A single leucine, near the start of a helix and flanked by charged residues, sits at the centre of this binding site. It belongs to a DUF2513 domain-containing protein from Limnobaculum, and all three binding loops (CDRs) of our starting nanobody reach it. Every structure and outcome here comes from a computational model, and none has been tested in the lab.

The target sequence: MRRAMKRDLELLEVILSKVEQQPQGAPFITNKDFPNRDPALVAAHIQLLCDKHYIMAAQNGDDKWSISRITFDGYDYLELLRESTLT

The starting nanobody: QVQLQESGGGLVQPGGSLRLSCAASGDIPDSAIMGWYRQAPGHQRELVAVKMGEIRINYTESVKGRFTISRDNARKMVYLQMNSLKPEDTAVYYCNAIDLERGEGPREKIEYWGQGTQVTVSS

The predicted pose of the binder on its target:
Amino acid sequence: MRRAMKRDLELLEVILSKVEQQPQGAPFITNKDFPNRDPALVAAHIQLLCDKHYIMAAQNGDDKWSISRITFDGYDYLELLRESTLT
Amino acid sequence: QVQLQESGGGLVQPGGSLRLSCAASGDIPDSAIMGWYRQAPGHQRELVAVKMGEIRINYTESVKGRFTISRDNARKMVYLQMNSLKPEDTAVYYCNAIDLERGEGPREKIEYWGQGTQVTVSS
């Protein structure tokens, strides 16, 4: 079943923040680790971040995406997202 | 090319209400961060309200509980409902849009500003 996807900057920030907070040695964050979000929508946003080279991620099965790291540019983008909503 | 046009400003007595509107024309993405800023004579422009997506909304402390930002993506409109107005709310109010999708790098944003609408709160 196919659904239209809209870009969600809040979700991009949430994904990046969760990866940033991951302790060294912890399992990789996946699209299924966001309990308040649709895993398919998270997977789509992981791919958007990959397209921009802001993260490194890989598909591990039909519907599972794992994020291995944030890139240098990804950290810069996360800072921009955070700055753009501060008072 | 994106253009922003504010309307709805005017003169109002303390305690009154106004609703500001901002019409966006051109190719502004639904993901754009929309905001309202204000500038009083002799002061720097300050953030009033900013909205990213459906949930993330911030207000400057002095307007919390009195002002509400909202957005109608279908009509390409952003609103600022201003209630319980005070003389210190007197300022030119500017609509702002920030595009974080079309920049050429991870630190580039594209900003658009309206020309402003005057709000005067006076007895």
């Amino acid at each position: 079943m196919r659904r239209a996807m809209k870009r969600d900057l809040e979700l991009l920030e949430v994904i990046l923040s969760k990866v940033e907070q991951q302790p060294q040695g912890a399992p990789f964050i996946t699209n299924k680790d966001f309990p308040n979000r649709d895993p398919a929508l998270v997977a789509a946003h992981i791919q958007l971040l990959c397209d921009k080279h802001y993260i490194m991620a890989a598909q591990n099965g039909d519907d599972k995406w794992s994020i291995s790291r944030i890139t240098f540019d990804g950290y810069d983008y996360l800072e921009l997202l955070r700055e753009s909503t501060l008072t | 090319q994106v253009q922003l046009q504010e309307s709805g400003g005017g003169l109002v007595q303390p305690g009154g209400s106004l609703r500001l509107s901002c019409a966006a024309s051109g190719d502004i993405p639904d993901s754009a961060i929309m905001g309202w800023y204000r500038q009083a004579p002799g002061h720097q422009r300050e953030l009033v309200a900013v909205k990213m997506g459906e949930i993330r909304i911030n207000y400057t402390e002095s307007v919390k509980g009195r002002f509400t930002i909202s957005r109608d993506n279908a009509r390409k409109m952003v609103y600022l409902q201003m209630n319980s107005l005070k003389p210190e709310d007197t300022a030119v109010y500017y609509c702002n849009a920030i595009d974080l999708e079309r920049g050429e790098g991870p630190r580039e944003k594209i900003e658009y500003w309206g020309q402003g609408t005057q709000v005067t709160v006076s007895s």

Residues are numbered sequentially along each chain, without an antibody numbering scheme. Substitutions are always in the nanobody, and each mutant is built from and compared with the reference, the best design so far.

What happens when Asn58→Tyr and Arg107→Pro are made together? In CDR2, Asn58 hydrogen-bonds to the backbone of the target's Thr85, while Arg107 in CDR3 forms a salt bridge with the target's Asp76. The mutant is a poorer predicted binder, and the model cannot place it confidently. Proline cannot replace the positive charge, but either substitution could be responsible.

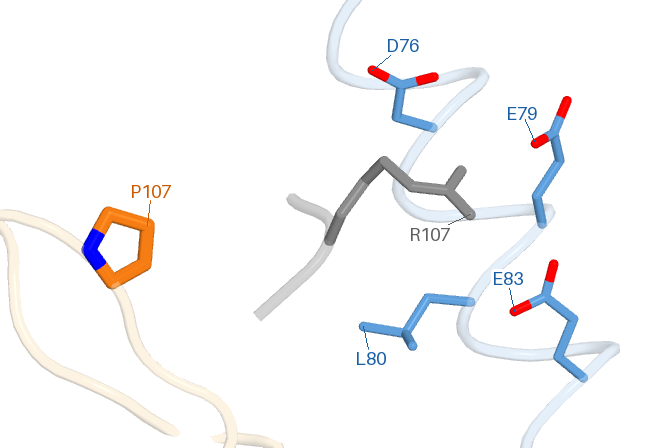
Arg107→Pro, overlaid on the reference pose near target Asp76 and Leu80, with the old side chain gray, the new one orange and target residues blue. The close-ups each come from a single predicted structure, whose polar contacts are dashed; the discussion ignores those that don't recur across predictions.

Is there room for Gly53→Asn? This CDR2 glycine only grazes the target's Glu10. Predicted binding is weaker, with no reliable pose. A side chain here may be hard to accommodate in the loop's present surroundings.

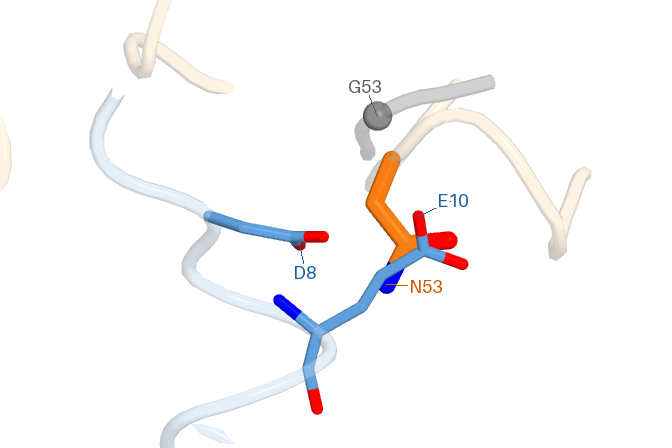
Gly53→Asn, overlaid on the reference pose beside target Asp8 and Glu10.

What does Lys109→Val do? The CDR3 lysine lies against Leu80, on a target helix. The result is a poorer predicted binder whose position is uncertain. Valine is hydrophobic but short, and it may not reach the leucine as the long lysine chain does.

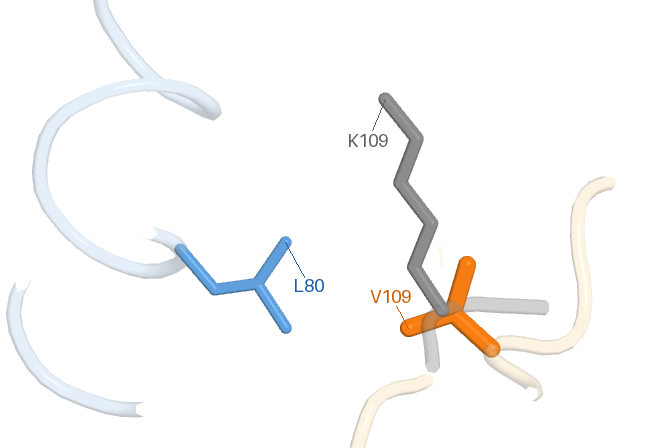
Lys109→Val, overlaid on the reference pose next to target Leu80.

How does a larger side chain fare in Ile33→Tyr? Ile33, in CDR1, rests on the target's central leucine, Leu9. Predicted binding is essentially unchanged. The tyrosine keeps that contact and reaches the target's Ser84 and Thr85, but the nanobody's Met52 loses its hold on target Leu9 and Glu10, and its Arg56 loses a backbone hydrogen bond. Gains and losses seem to cancel, and the isoleucine stays.

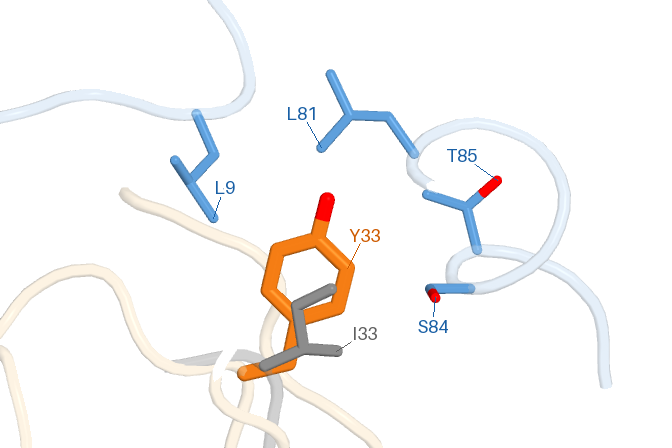
Ile33→Tyr with target Leu9, Leu81, Ser84 and Thr85.

And a smaller one, in Ile55→Ser? This CDR2 isoleucine makes only glancing contact with the target's Glu10. The mutant is a better predicted binder and becomes the reference. Serine hydrogen-bonds to Glu10 through both its backbone and its hydroxyl. A polar residue plausibly makes a better neighbour for a carboxylate than a bulky hydrocarbon does.

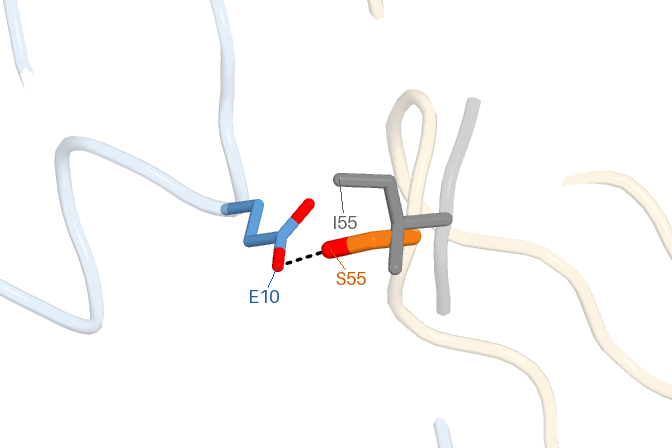
Ile55→Ser beside target Glu10.

How does Gly53→Asn behave with Ser55 in place? The glycine now brushes the target's Asp8 as well as Glu10. Predicted binding is much weaker, and again no pose is convincing. The nearby serine is evidently not enough to accommodate the asparagine.

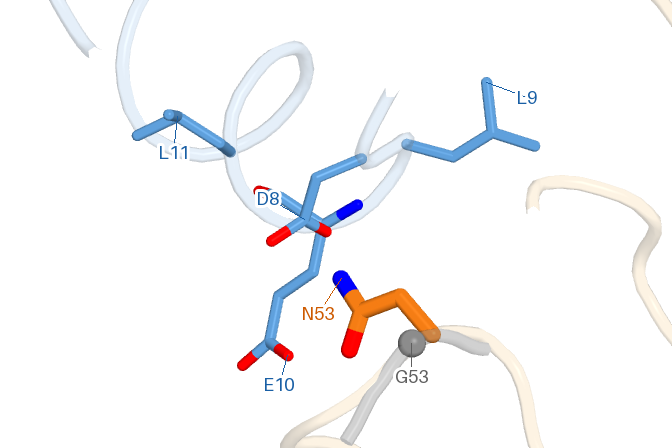
Gly53→Asn, overlaid on the reference pose near target Asp8, Leu9 and Glu10.

What about Ser55→Gly, which removes the hydroxyl? The serine has those hydrogen bonds to the target's Glu10. Predicted binding stays about level. Glycine hardly meets Glu10, although the nanobody's Met52 gains contact with target Leu81 and its Arg56 hydrogen-bonds to target Thr85. Perhaps the earlier gain owed as much to removing isoleucine as to adding serine. The reference keeps Ser55.

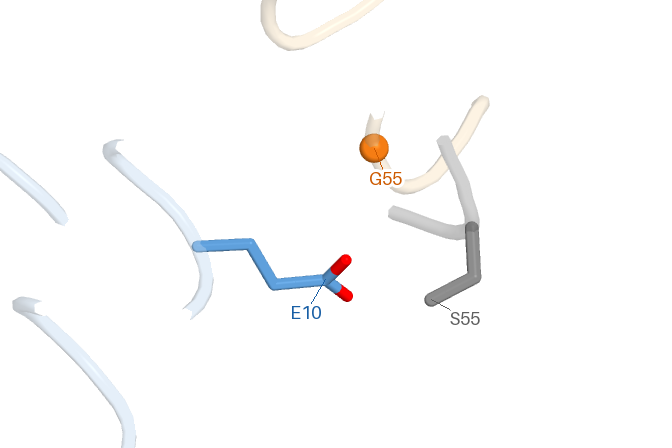
Ser55→Gly beside target Glu10.

Can a hydrophobic residue stand in for a charged one, as in Arg107→Ile? The arginine both leans on the target's Asp76 and pairs with its charge. This mutant is a far poorer predicted binder, with no dependable pose. Since nothing else changes, the lost salt bridge is a likely cause.

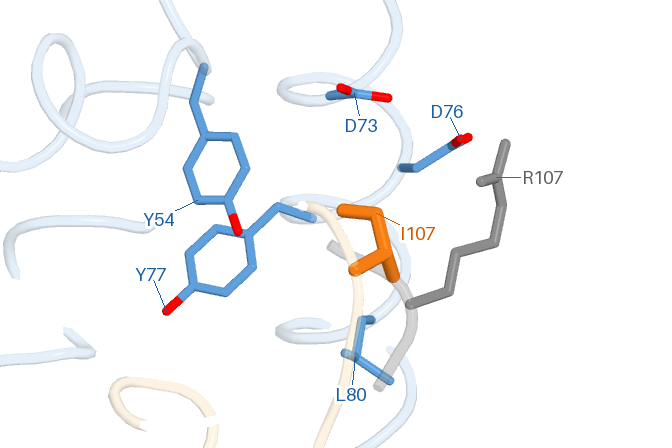
Arg107→Ile with target Tyr54, Asp73, Asp76, Tyr77 and Leu80.

What follows from two modest changes, Gly53→Ser and Glu101→Asp? Gly53 skims the target's Asp8 and Glu10, and Glu101 in CDR3 makes a salt bridge with the target's Arg7. Predicted binding is much weaker, and the model settles on no clear arrangement. Aspartate keeps the charge with less reach, and serine adds a side chain where there was none, but their effects cannot be separated.

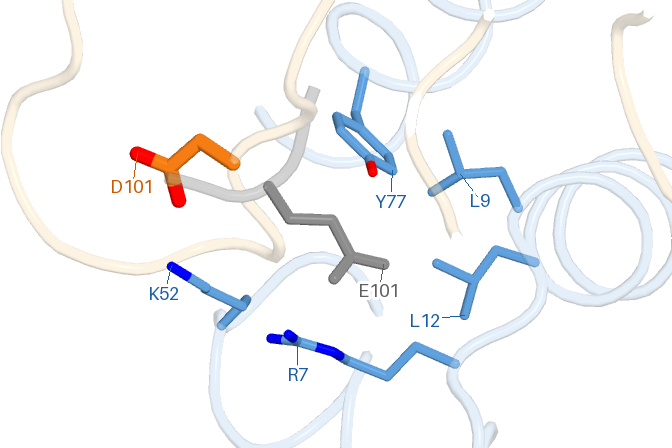
Glu101→Asp, overlaid on the reference pose near target Arg7, Leu9 and Leu12.

Does Arg107→Leu behave differently from the isoleucine version? It replaces the same partner of the target's Asp76. It too is a poorer predicted binder, though by a smaller margin, and its placement is unreliable. Neither hydrocarbon offers anything to a carboxylate, which suggests that this position needs arginine's charge.

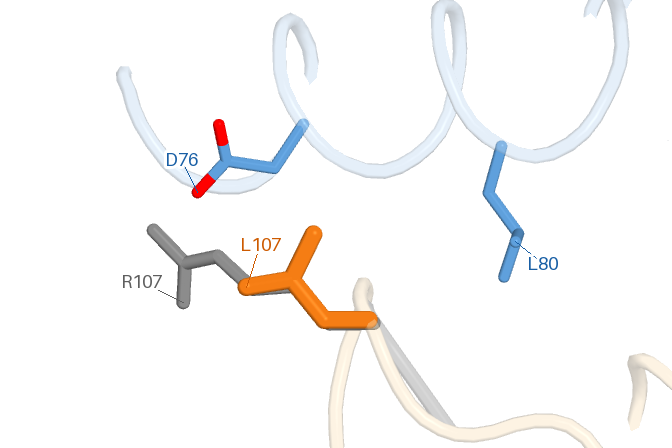
Arg107→Leu near target Asp76 and Leu80.

What comes of pairing Asp30→Tyr with Glu101→Ile? Asp30 in CDR1 has no consistent target contact, while Glu101 holds the salt bridge to the target's Arg7. Predicted binding is stronger, and both substitutions enter the reference. Tyr30 lies against the target's Lys6, and Ile101 against its Arg7 and Leu9. The backbones of the nanobody's Glu54 and Gly103 also gain hydrogen bonds, to target Glu10 and Lys52 respectively. Lysine and arginine have long hydrocarbon stems, so packing against them may outweigh the lost charge pair, though neither substitution can take the credit alone.

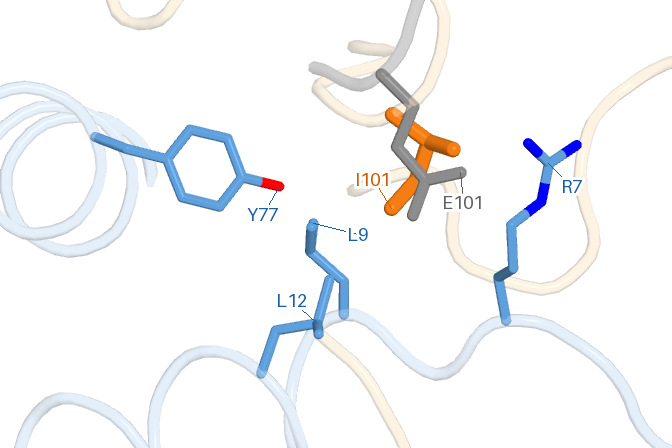
Glu101→Ile with target Arg7, Leu9, Leu12 and Tyr77.

How does a second ring in CDR1, Ser31→Phe, turn out? The serine hydrogen-bonds to the backbone of the target's Arg7 and touches its Asp8 and Leu9. The mutant is a better predicted binder and takes over as the reference. Phe31 rests on Arg7, while neighbouring Tyr30 now supplies a hydrogen bond to that residue's backbone. The nanobody's Ile101 also reaches target Leu12, and its Asn58 bonds to the backbone of target Leu86, although the Glu54 bond is lost. An aromatic face probably suits the arginine's stem and flat charged head.

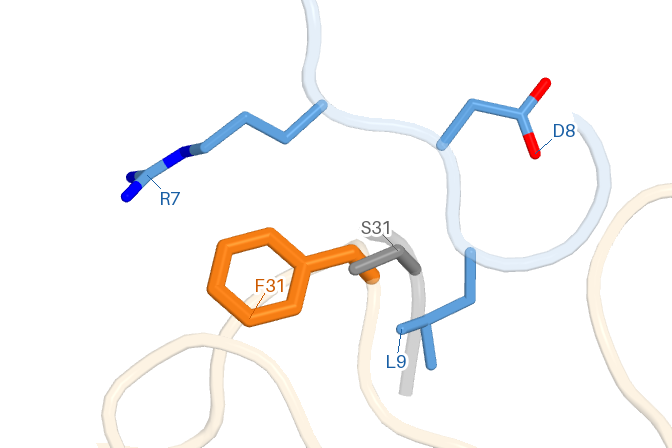
Ser31→Phe with target Arg7, Asp8 and Leu9.

What if CDR3 takes Ile101→Val, Arg107→His and Lys109→Trp at once? Ile101 touches the target's Arg7, Leu9 and Leu12, and its backbone bonds to target Lys52. Arg107 still pairs with target Asp76, and Lys109 now has no lasting contact. Predicted binding is far weaker, without a trustworthy pose. Histidine is short and mostly uncharged, so the result fits the other Arg107 mutants, but the smaller valine or bulky tryptophan could contribute.

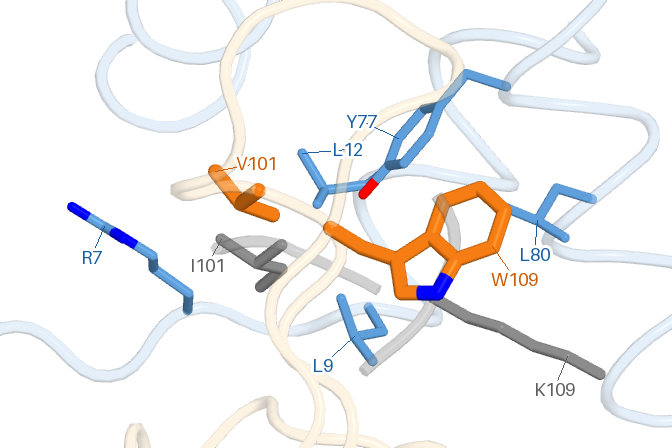
Ile101→Val and Lys109→Trp near target Arg7, Leu9, Leu12, Tyr77 and Leu80.

How does the arginine in CDR2 respond to Arg56→Asn? It forms a salt bridge with the target's Glu13 and touches its Thr87. The mutant is a much poorer predicted binder that the model cannot position with confidence. Asparagine is polar, but it probably lacks both the length and the charge to engage this acidic helix.

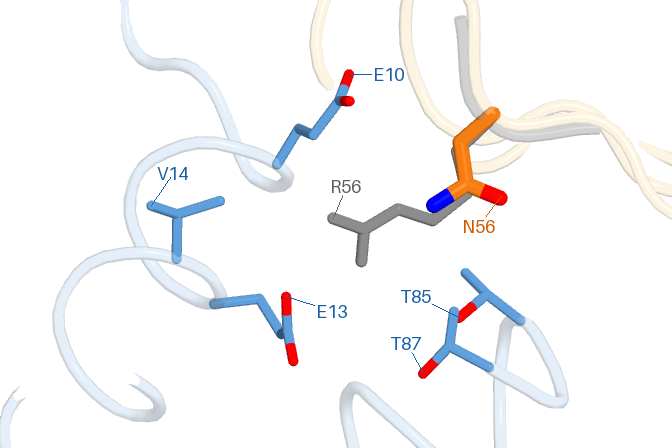
Arg56→Asn, overlaid on the reference pose near target Glu10, Glu13 and Thr87.

Does a longer polar side chain matter in Ser55→Gln? The serine's hydroxyl bonds to the target's Glu10. Predicted binding hardly moves, so the reference stands. Glutamine only skirts Glu10, and the nanobody's Asn58 loses its bond to target Leu86. As with glycine, the serine's hydrogen bond appears dispensable.

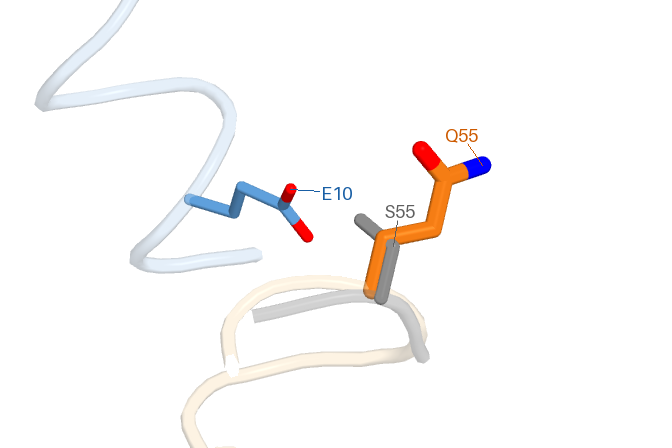
Ser55→Gln beside target Glu10.

Is one hydrophobic residue like another in Met52→Leu? This CDR2 methionine spans the target's Leu9, Glu10 and Thr85. Leucine makes for a poorer predicted binder. It touches the same residues, but the nanobody's Ser55 and Asn58 lose their hydrogen bonds to the target. A branched side chain may seat the loop differently from slender, flexible methionine.

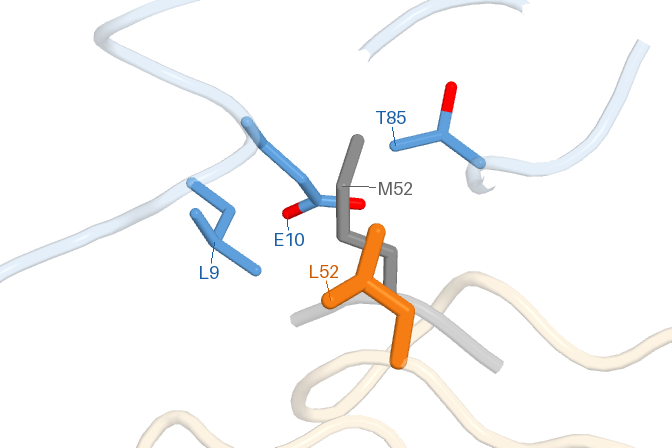
Met52→Leu with target Leu9, Glu10 and Thr85.

What about moving a ring between loops, with Tyr30→Gln and Met52→Phe? Tyr30 covers the target's Lys6 and Arg7 and bonds to the latter's backbone, while Met52 meets target Leu9, Glu10 and Thr85. Predicted binding comes out weaker. Phe52 retains those partners and CDR2 gains backbone bonds to Glu10, but Gln30 scarcely reaches Lys6, and the nanobody's Asn58 lets go of target Leu86. The lost tyrosine contacts are a plausible cause, though the phenylalanine may share the blame.

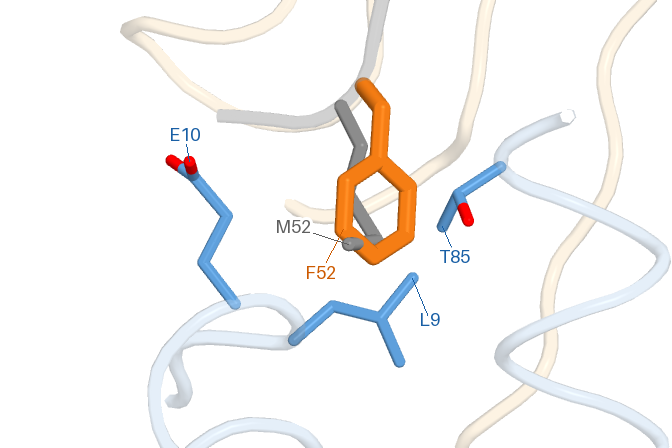
Met52→Phe with target Leu9, Glu10 and Thr85.

Where do two leucines, Phe31→Leu and Gly105→Leu, lead? Phe31 sits on the target's Arg7, and Gly105 in CDR3 just brushes its Tyr54. The pair gives a far poorer predicted binder. Both leucines keep much the same contacts, but the nanobody's Tyr30 and Asn58 each lose a hydrogen bond, and its Arg102 comes close to the like-charged target Arg7. Those changes may outweigh new contacts from the nanobody's Glu54 and Lys109, and either leucine could be behind them.

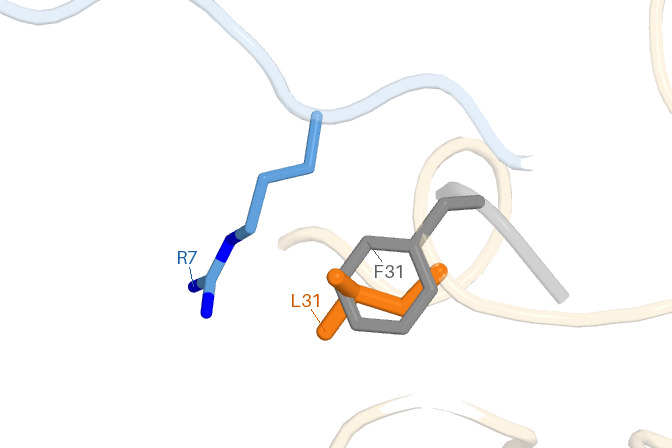
Phe31→Leu against target Arg7.

What do Ile33→Leu, Val50→Lys and Gly53→Asn do together? Ile33 rests on the target's Leu9. In CDR2, Val50 lightly touches target Ser84 and Thr85, and Gly53 grazes target Glu10. This mutant is a better predicted binder and becomes the reference. Leu33 shifts onto Ser84 and Thr85, Lys50 hydrogen-bonds to the backbone of Ser84, and Asn53 bonds to Glu10. The nanobody's Leu100 also reaches Ser84, while Ser55 and Ile101 each give up a hydrogen bond. Gly53→Asn weakened predicted binding twice on its own, so its effect seems to depend on context, whether that means its two companions or the substitutions adopted in between.

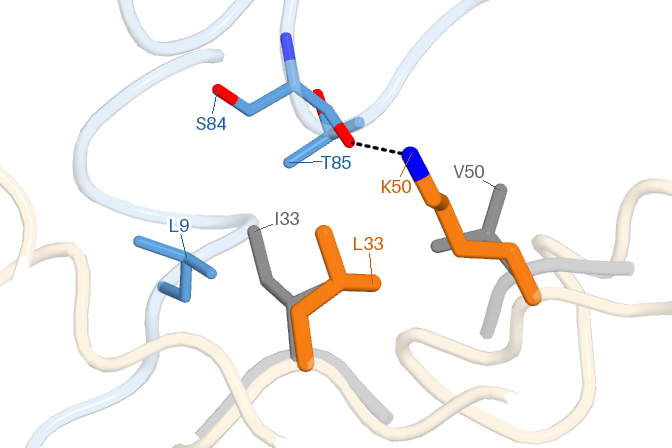
Ile33→Leu and Val50→Lys with target Leu9, Ser84 and Thr85.

That mutant is the best design overall, with a confidently modelled interface and far stronger predicted binding than the start. It carries Asp30→Tyr, Ser31→Phe, Ile33→Leu, Val50→Lys, Gly53→Asn, Ile55→Ser and Glu101→Ile.

Its sequence: QVQLQESGGGLVQPGGSLRLSCAASGDIPYFALMGWYRQAPGHQRELVAKKMNESRINYTESVKGRFTISRDNARKMVYLQMNSLKPEDTAVYYCNAIDLIRGEGPREKIEYWGQGTQVTVSS

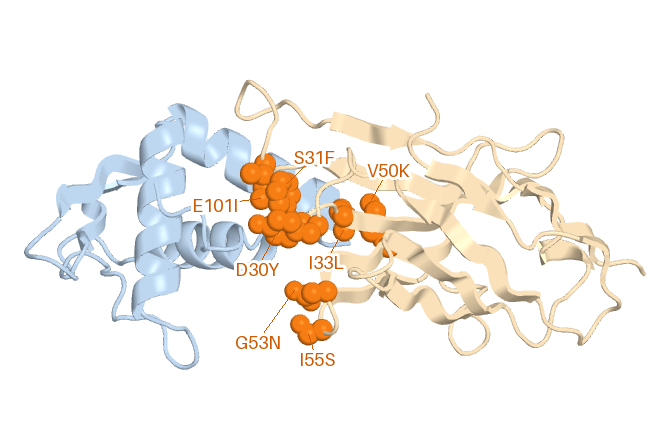
The final complex, with the target pale blue, the nanobody pale orange and side chains that differ from the start shown as orange spheres.

For this target, the predictions favor a hydrophobic centre held by two arginines. The nanobody's Met52, Leu100 and Ile101 surround the target's Leu9, while its Pro106 lies against target Tyr54 and Tyr77. Arg56 pairs with the target's Glu10 and Glu13, and Arg107 with its Asp76. The target's Lys6 and Arg7 are well served by aromatic rings at nanobody positions 30 and 31. Leu33 and Lys50 engage the helix end at target Ser84 and Thr85, and Asn53 offers a hydrogen bond to Glu10, though these three are supported only as a group. Position 55 accepts serine, glycine or glutamine.

The predictions argue against replacing either arginine with a neutral residue, swapping Met52 for leucine, putting valine at position 109, or adding a side chain at position 53 without considering the rest of the design.